Antibody Fv design against a bacterial iron-only hydrogenase system regulator

Target: MPLEKHVIFGVHITDRIHHVDPVQHLFTEFGCSIRTRLGLHEAQKDFCSPNGLIVLEMVGDDDTHKEFIDKLNAIEGVEAQQMVFDHP

Starting Fv: VH: QVQLLQSGAELVRPGSSVKISCKASGYTFTSYHTHWVKQRPGQGLEWIGQIYPASGRTHYNGNFRDKATLTADKSSSTAYMHLSSLTSEDSAVYFCARRSEESPAFAYWGQGTLVTVSA VL: DIQMTQSPASLSVSVGETVTITCRASENIYNYLIWYQQKQGKSPQLLVYAADNLADGVPSRFSGSGSGTQYSLKINSLQSEDFGSYYCQHAYIGPRTFGAGTKLEIK

The site spans the target's loop around Asp15 to Val20, the helix carrying Pro22 and His25, and a helix, loop and strand from Lys71 to Glu79. Initially, HC Arg99 forms salt bridges with Asp15 and Glu76, LC Arg96 also pairs with Glu76, and LC tyrosines cover Pro22 and His25. HC and LC mark the antibody's heavy and light chains, each numbered sequentially; unprefixed residues are the target's. All structures and binding effects are computed estimates that no experiment has checked.

1. HC E102L is predicted to bind worse than the starting design. HC Glu102, in CDR-H3, has no stable target contact, and the leucine mutant cannot be placed reliably on the target, so contacts offer no explanation.

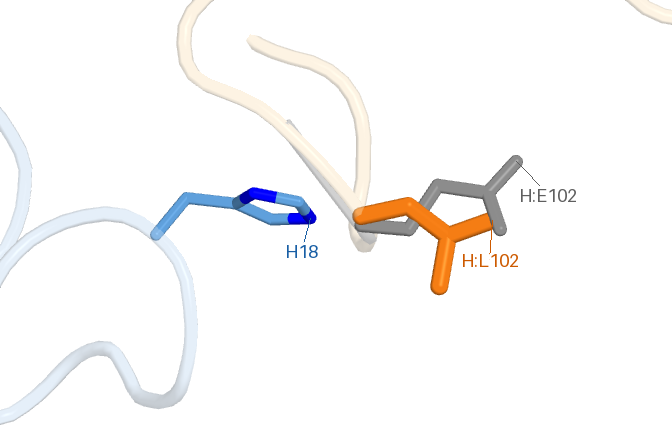
HC E102L overlaid on the earlier pose near His18, with the old side chain gray, the new one orange and the target blue. In every panel, a dashed line is a polar contact in that particular model; a bond that most other predictions lack is treated as absent in the text.

2. HC H59L is predicted to be harmless. This CDR-H2 side chain trades contact with Asn73 for contact with Ala74, apparently an even exchange. The starting sequence remains the working design.

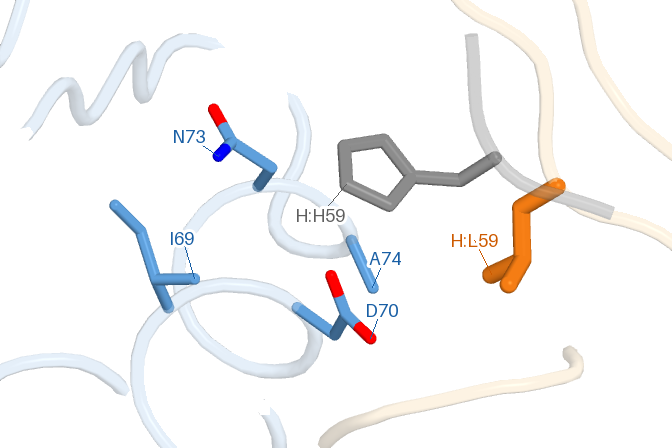
HC H59L beside Asp70, Asn73 and Ala74.

3. LC Y30F leaves predicted binding about the same and is not adopted. Either ring at this CDR-L1 position rests against His25, suggesting that the hydroxyl adds little.

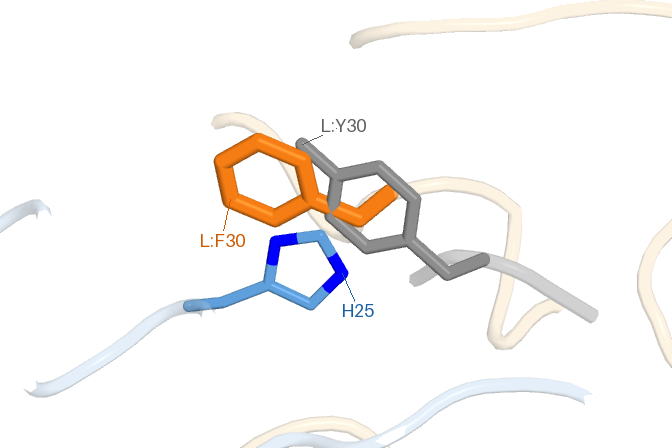
LC Y30F beside His25.

4. The HC R57A mutant is expected to be a weaker binder. HC Arg57, in CDR-H2, only grazes Asn73, Ala80 and Gln81, yet alanine leaves no dependable pose. Such light contacts do not readily explain the loss.

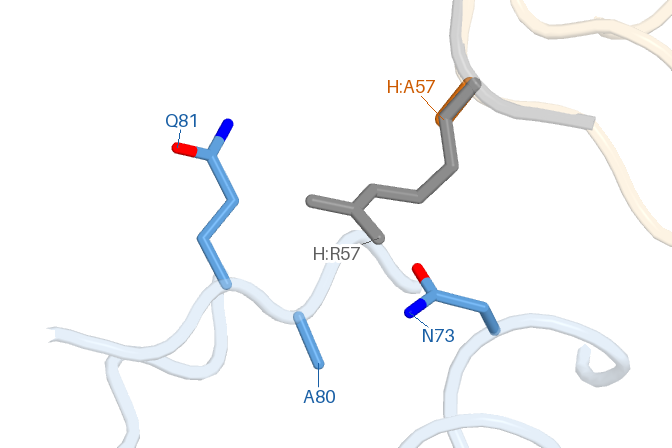
HC R57A overlaid on the earlier pose near Asn73, Ala80 and Gln81.

5. LC I93L is predicted to be helpful and enters the working design. In CDR-L3, leucine keeps isoleucine's contacts with Leu26 and Ile75 and also reaches Pro22. Moving the branch outward may suit this hydrophobic patch. Hydrogen bonds also appear from HC Gln50 and HC His59 to the backbones of Ala74 and Asp70, respectively, and from HC Tyr52 to Glu79.

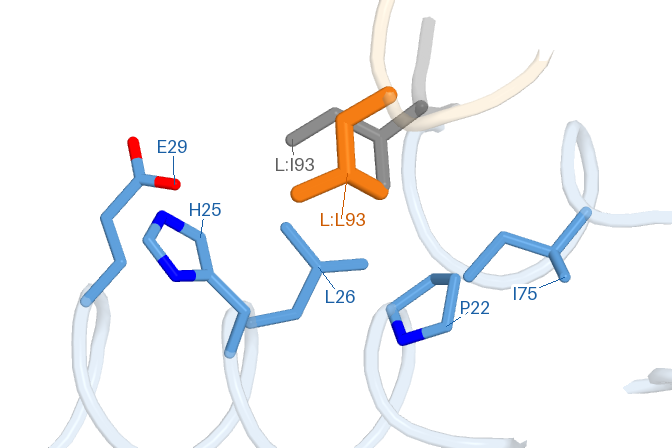
LC I93L among Pro22, Leu26 and Ile75.

6. LC Y92L makes little predicted difference and is set aside. The CDR-L3 tyrosine lies against His25 and hydrogen-bonds to it, while leucine merely brushes Pro22 and His25. That interaction seems dispensable in this pose.

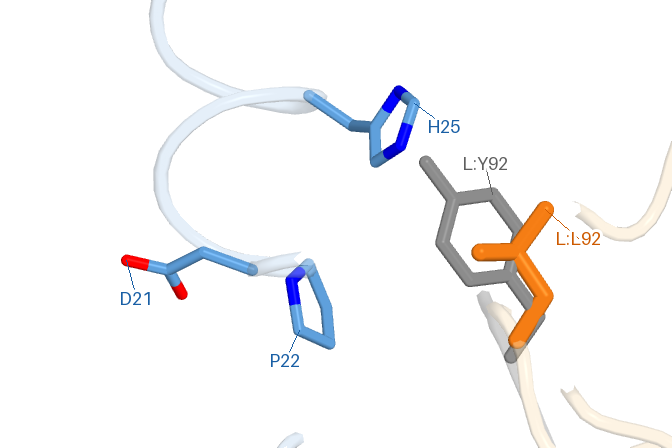
LC Y92L near Pro22 and His25.

7. HC H33F + HC P104Y + LC G94A is predicted to bind better and becomes the working design. HC Phe33, in CDR-H1, adds Gly77 to histidine's Glu76 contact. HC Tyr104, in CDR-H3, presses against Ile17 and Glu76, which proline hardly reached. LC Ala94 meets Ala74 and forms a backbone-to-backbone hydrogen bond with it, where glycine had no lasting contact. The pose shifts, with HC Arg57 replacing HC Tyr52 against Glu79. Fuller packing may explain the gain, but no single substitution can be credited.

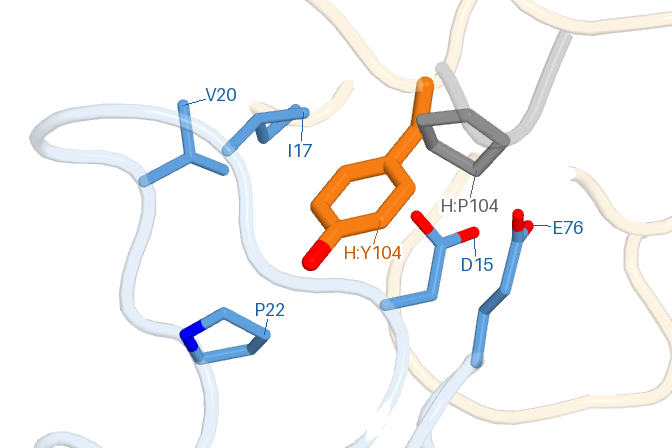
HC P104Y with Ile17, Val20, Pro22 and Glu76.

8. HC Q50K + HC Y52N + HC E102K is expected to be a much weaker binder. In CDR-H2, HC Lys50 gains a salt bridge to Glu76 and HC Asn52 a hydrogen bond to Glu79, replacing marginal contacts. HC Lys102, like glutamate, only skims Ile17. The new bonds do not explain the outcome, though another positive charge may crowd the arginines around Glu76.

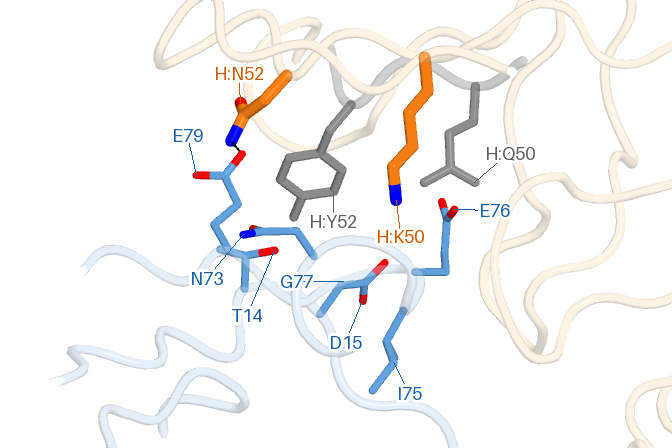
HC Q50K + HC Y52N near Thr14, Glu76 and Glu79.

9. LC Y92L, applied to the current working design, is predicted to be harmful. Tyrosine now covers Pro22 and His25, whereas leucine just grazes Pro22 and Ile75, and HC Phe33 loses Gly77. The contrast with mutant 6 suggests that the ring matters more in the shifted pose.

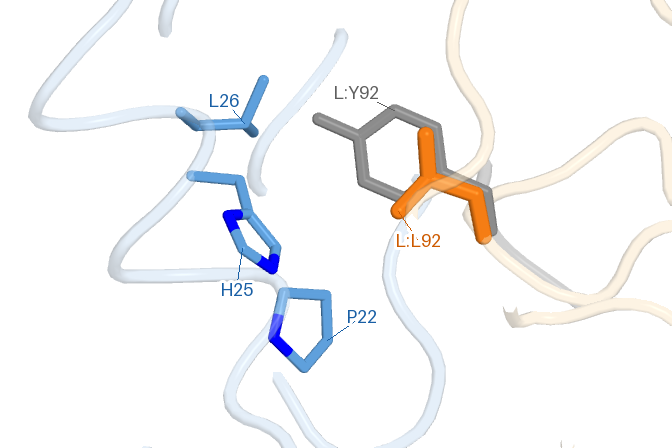
LC Y92L near Pro22, His25 and Leu26.

10. LC Y32V is expected to give a stronger binder and is carried forward. The CDR-L1 tyrosine contacts Val20 and Pro22; valine keeps only Val20. LC Tyr92 also leaves His25, and HC His59 loses a hydrogen bond to the Asn73 backbone. These losses cannot explain a gain, but a smaller side chain may let the target's loop settle more comfortably.

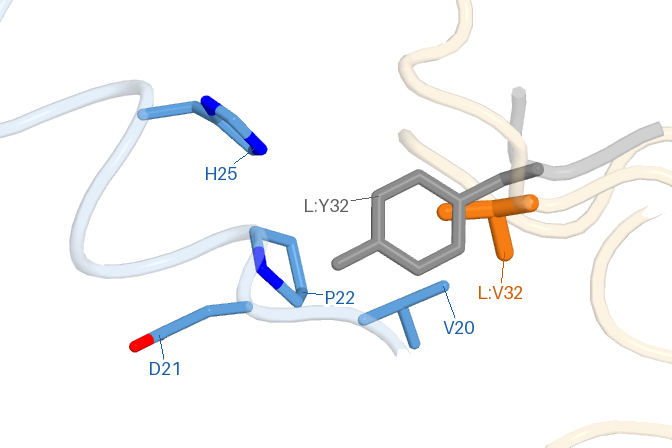
LC Y32V beside Val20 and Pro22.

11. HC Y104F is predicted to be harmless, and tyrosine stays. Both rings contact Ile17, Val20, Pro22 and Glu76, so the hydroxyl appears unnecessary. HC Arg57 exchanges its Glu79 salt bridge for hydrogen bonds to Asn73 and the Val78 backbone.

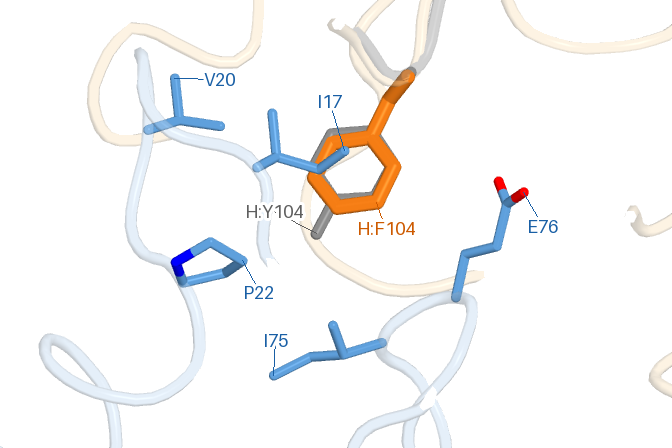
HC Y104F among Ile17, Val20, Pro22 and Glu76.

12. HC R99V + HC Y104W + LC A94L is predicted to bind far worse. HC Val99 cannot make arginine's salt bridges to Asp15 and Glu76. HC Trp104 gains His18 but gives up Ile17 and Val20. LC Leu94 retains the Ala74 backbone bond and reaches Glu76. Lost charge pairing is a plausible cause, though the substitutions are not tested separately.

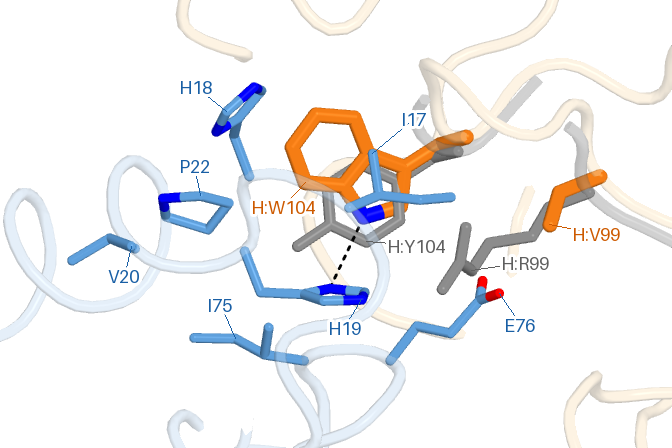
HC Y104W + HC R99V near Ile17, His18, Val20 and Glu76.

13. With HC A54P, predicted binding is essentially unchanged, and alanine is kept. Neither residue at this CDR-H2 position engages the target steadily. HC Arg57 again leaves Glu79 for the Val78 backbone, suggesting that this salt bridge is replaceable.

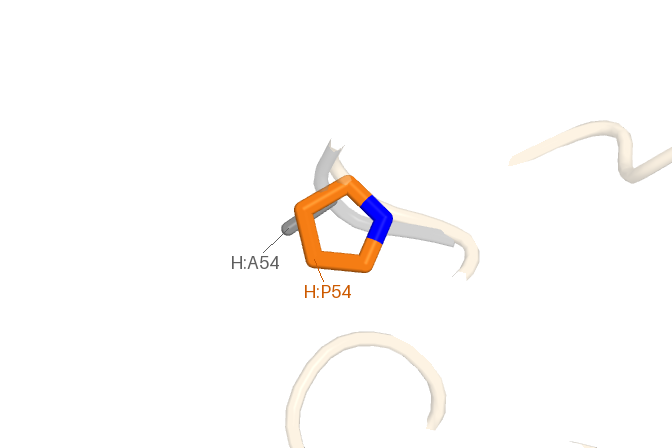
HC A54P, with no target residue close enough to draw.

14. HC Y52F + HC E102Y + HC Y104A is expected to be a far weaker binder. HC Phe52 loses a faint Thr14 contact, and HC Tyr102 remains peripheral, near Ile17 and His19. HC Ala104 abandons all the ring's contacts, and HC Arg99 loses its Glu76 salt bridge. The missing ring is the likeliest cause, although it is not isolated here.

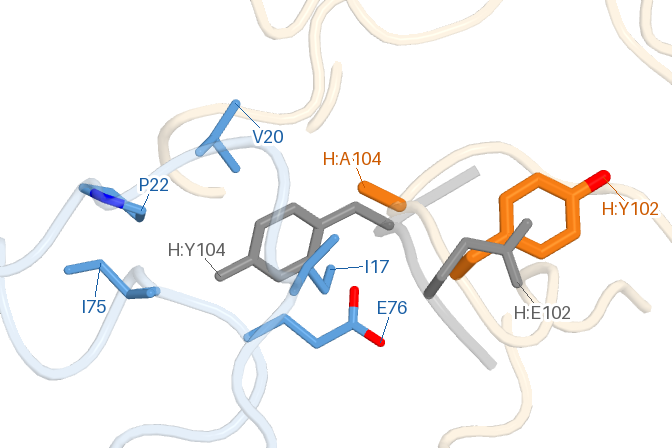
HC Y104A + HC E102Y with Ile17, Val20, Pro22 and Glu76.

15. LC R96Y is predicted to bind worse. The CDR-L3 salt bridge to Glu76 gives way to hydrogen bonds with the backbones of Ala74 and Glu76. A neutral hydroxyl seems a poor replacement for a positive charge beside this carboxylate.

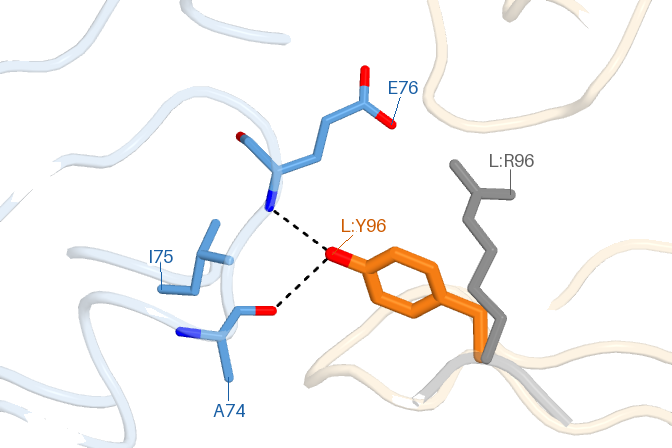
LC R96Y beside Ala74 and Glu76.

16. LC A94V is predicted to be very harmful. Valine still touches Ala74 but lacks the backbone hydrogen bond. LC Leu93 also loses Ala74, and HC Phe33 loses Gly77. Because leucine preserved the bond in mutant 12, branching next to the backbone may be what disrupts it, more than size.

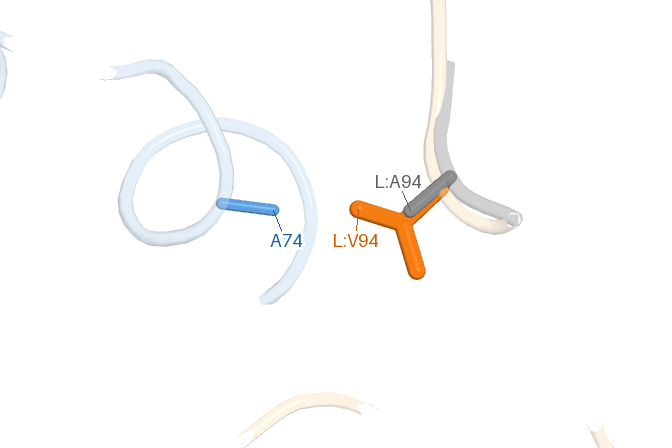
LC A94V beside Ala74, with the old binder overlaid on the new pose.

17. The HC S103R mutant is expected to be a much weaker binder. Serine skims Ile17, and arginine only brushes His18 and Asp21. Neighboring HC Tyr104 loses Ile17 and Val20, while HC Arg99 loses its Glu76 salt bridge. The long side chain probably unsettles CDR-H3.

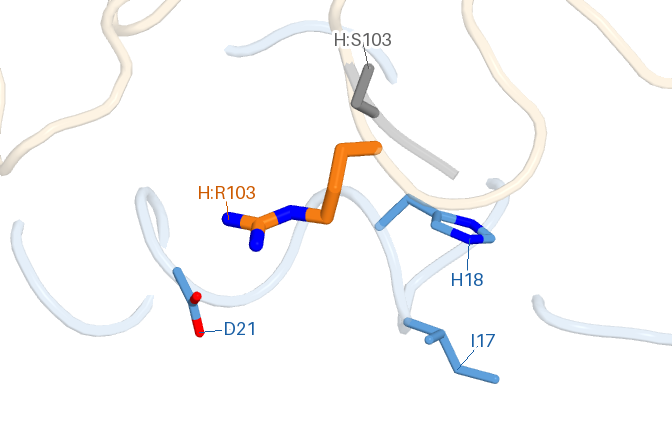
HC S103R near Ile17, His18 and Asp21.

18. LC V32W is predicted to bind far worse. Tryptophan contacts Pro22 instead of Val20, HC Tyr104 loses Val20 too, and the salt bridge from HC Arg99 to Glu76 breaks. With valine also outperforming tyrosine, bulk here appears to interfere with the fit of CDR-H3.

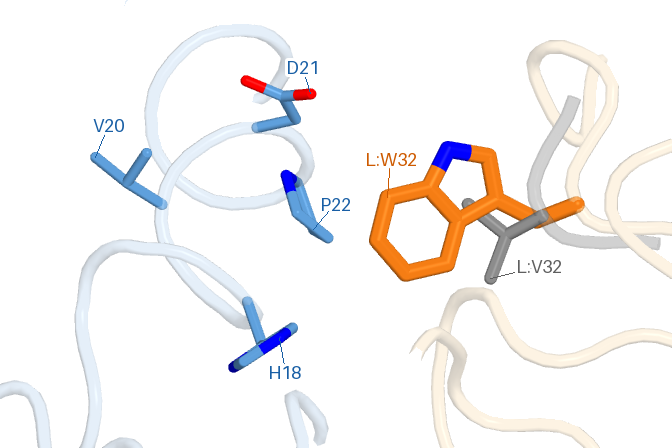
LC V32W near Val20 and Pro22.

The best design is mutant 10, carrying HC H33F + HC P104Y + LC Y32V + LC I93L + LC G94A. It is predicted to bind far better than the start, with moderate confidence in the modeled interface.

Final Fv: VH: QVQLLQSGAELVRPGSSVKISCKASGYTFTSYFTHWVKQRPGQGLEWIGQIYPASGRTHYNGNFRDKATLTADKSSSTAYMHLSSLTSEDSAVYFCARRSEESYAFAYWGQGTLVTVSA VL: DIQMTQSPASLSVSVGETVTITCRASENIYNVLIWYQQKQGKSPQLLVYAADNLADGVPSRFSGSGSGTQYSLKINSLQSEDFGSYYCQHAYLAPRTFGAGTKLEIK

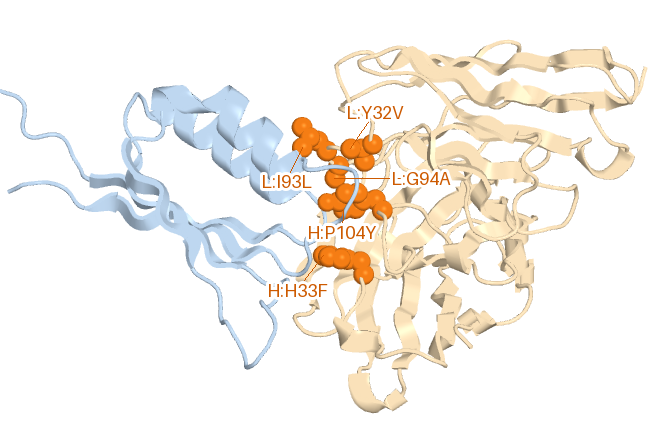
The final complex, with the target pale blue, the binder pale orange and side chains that differ from the start as orange spheres.

The predictions favor a binder that surrounds Glu76. LC Arg96 and HC Arg99 supply positive charge, the latter also pairing with Asp15, while HC His35 adds a hydrogen bond and HC Phe33 covers Glu76 and Gly77. The patch of Ile17, Val20 and Pro22 suits tyrosine or phenylalanine at HC 104, with a compact valine at LC 32. Along CDR-L3, the models prefer LC Tyr92 against Pro22, LC Leu93 against Lys71, Ala74 and Ile75, and LC Ala94 bonded to the Ala74 backbone.

They disfavor large aromatics at LC 32, valine at LC 94, arginine at HC 103 and neutral replacements for the arginines around Glu76. HC Arg57 and HC Glu102 also seem worth keeping, for less clear reasons. Extra polar bonds alone do not ensure better predicted binding, especially when the established salt bridges or packing are disturbed.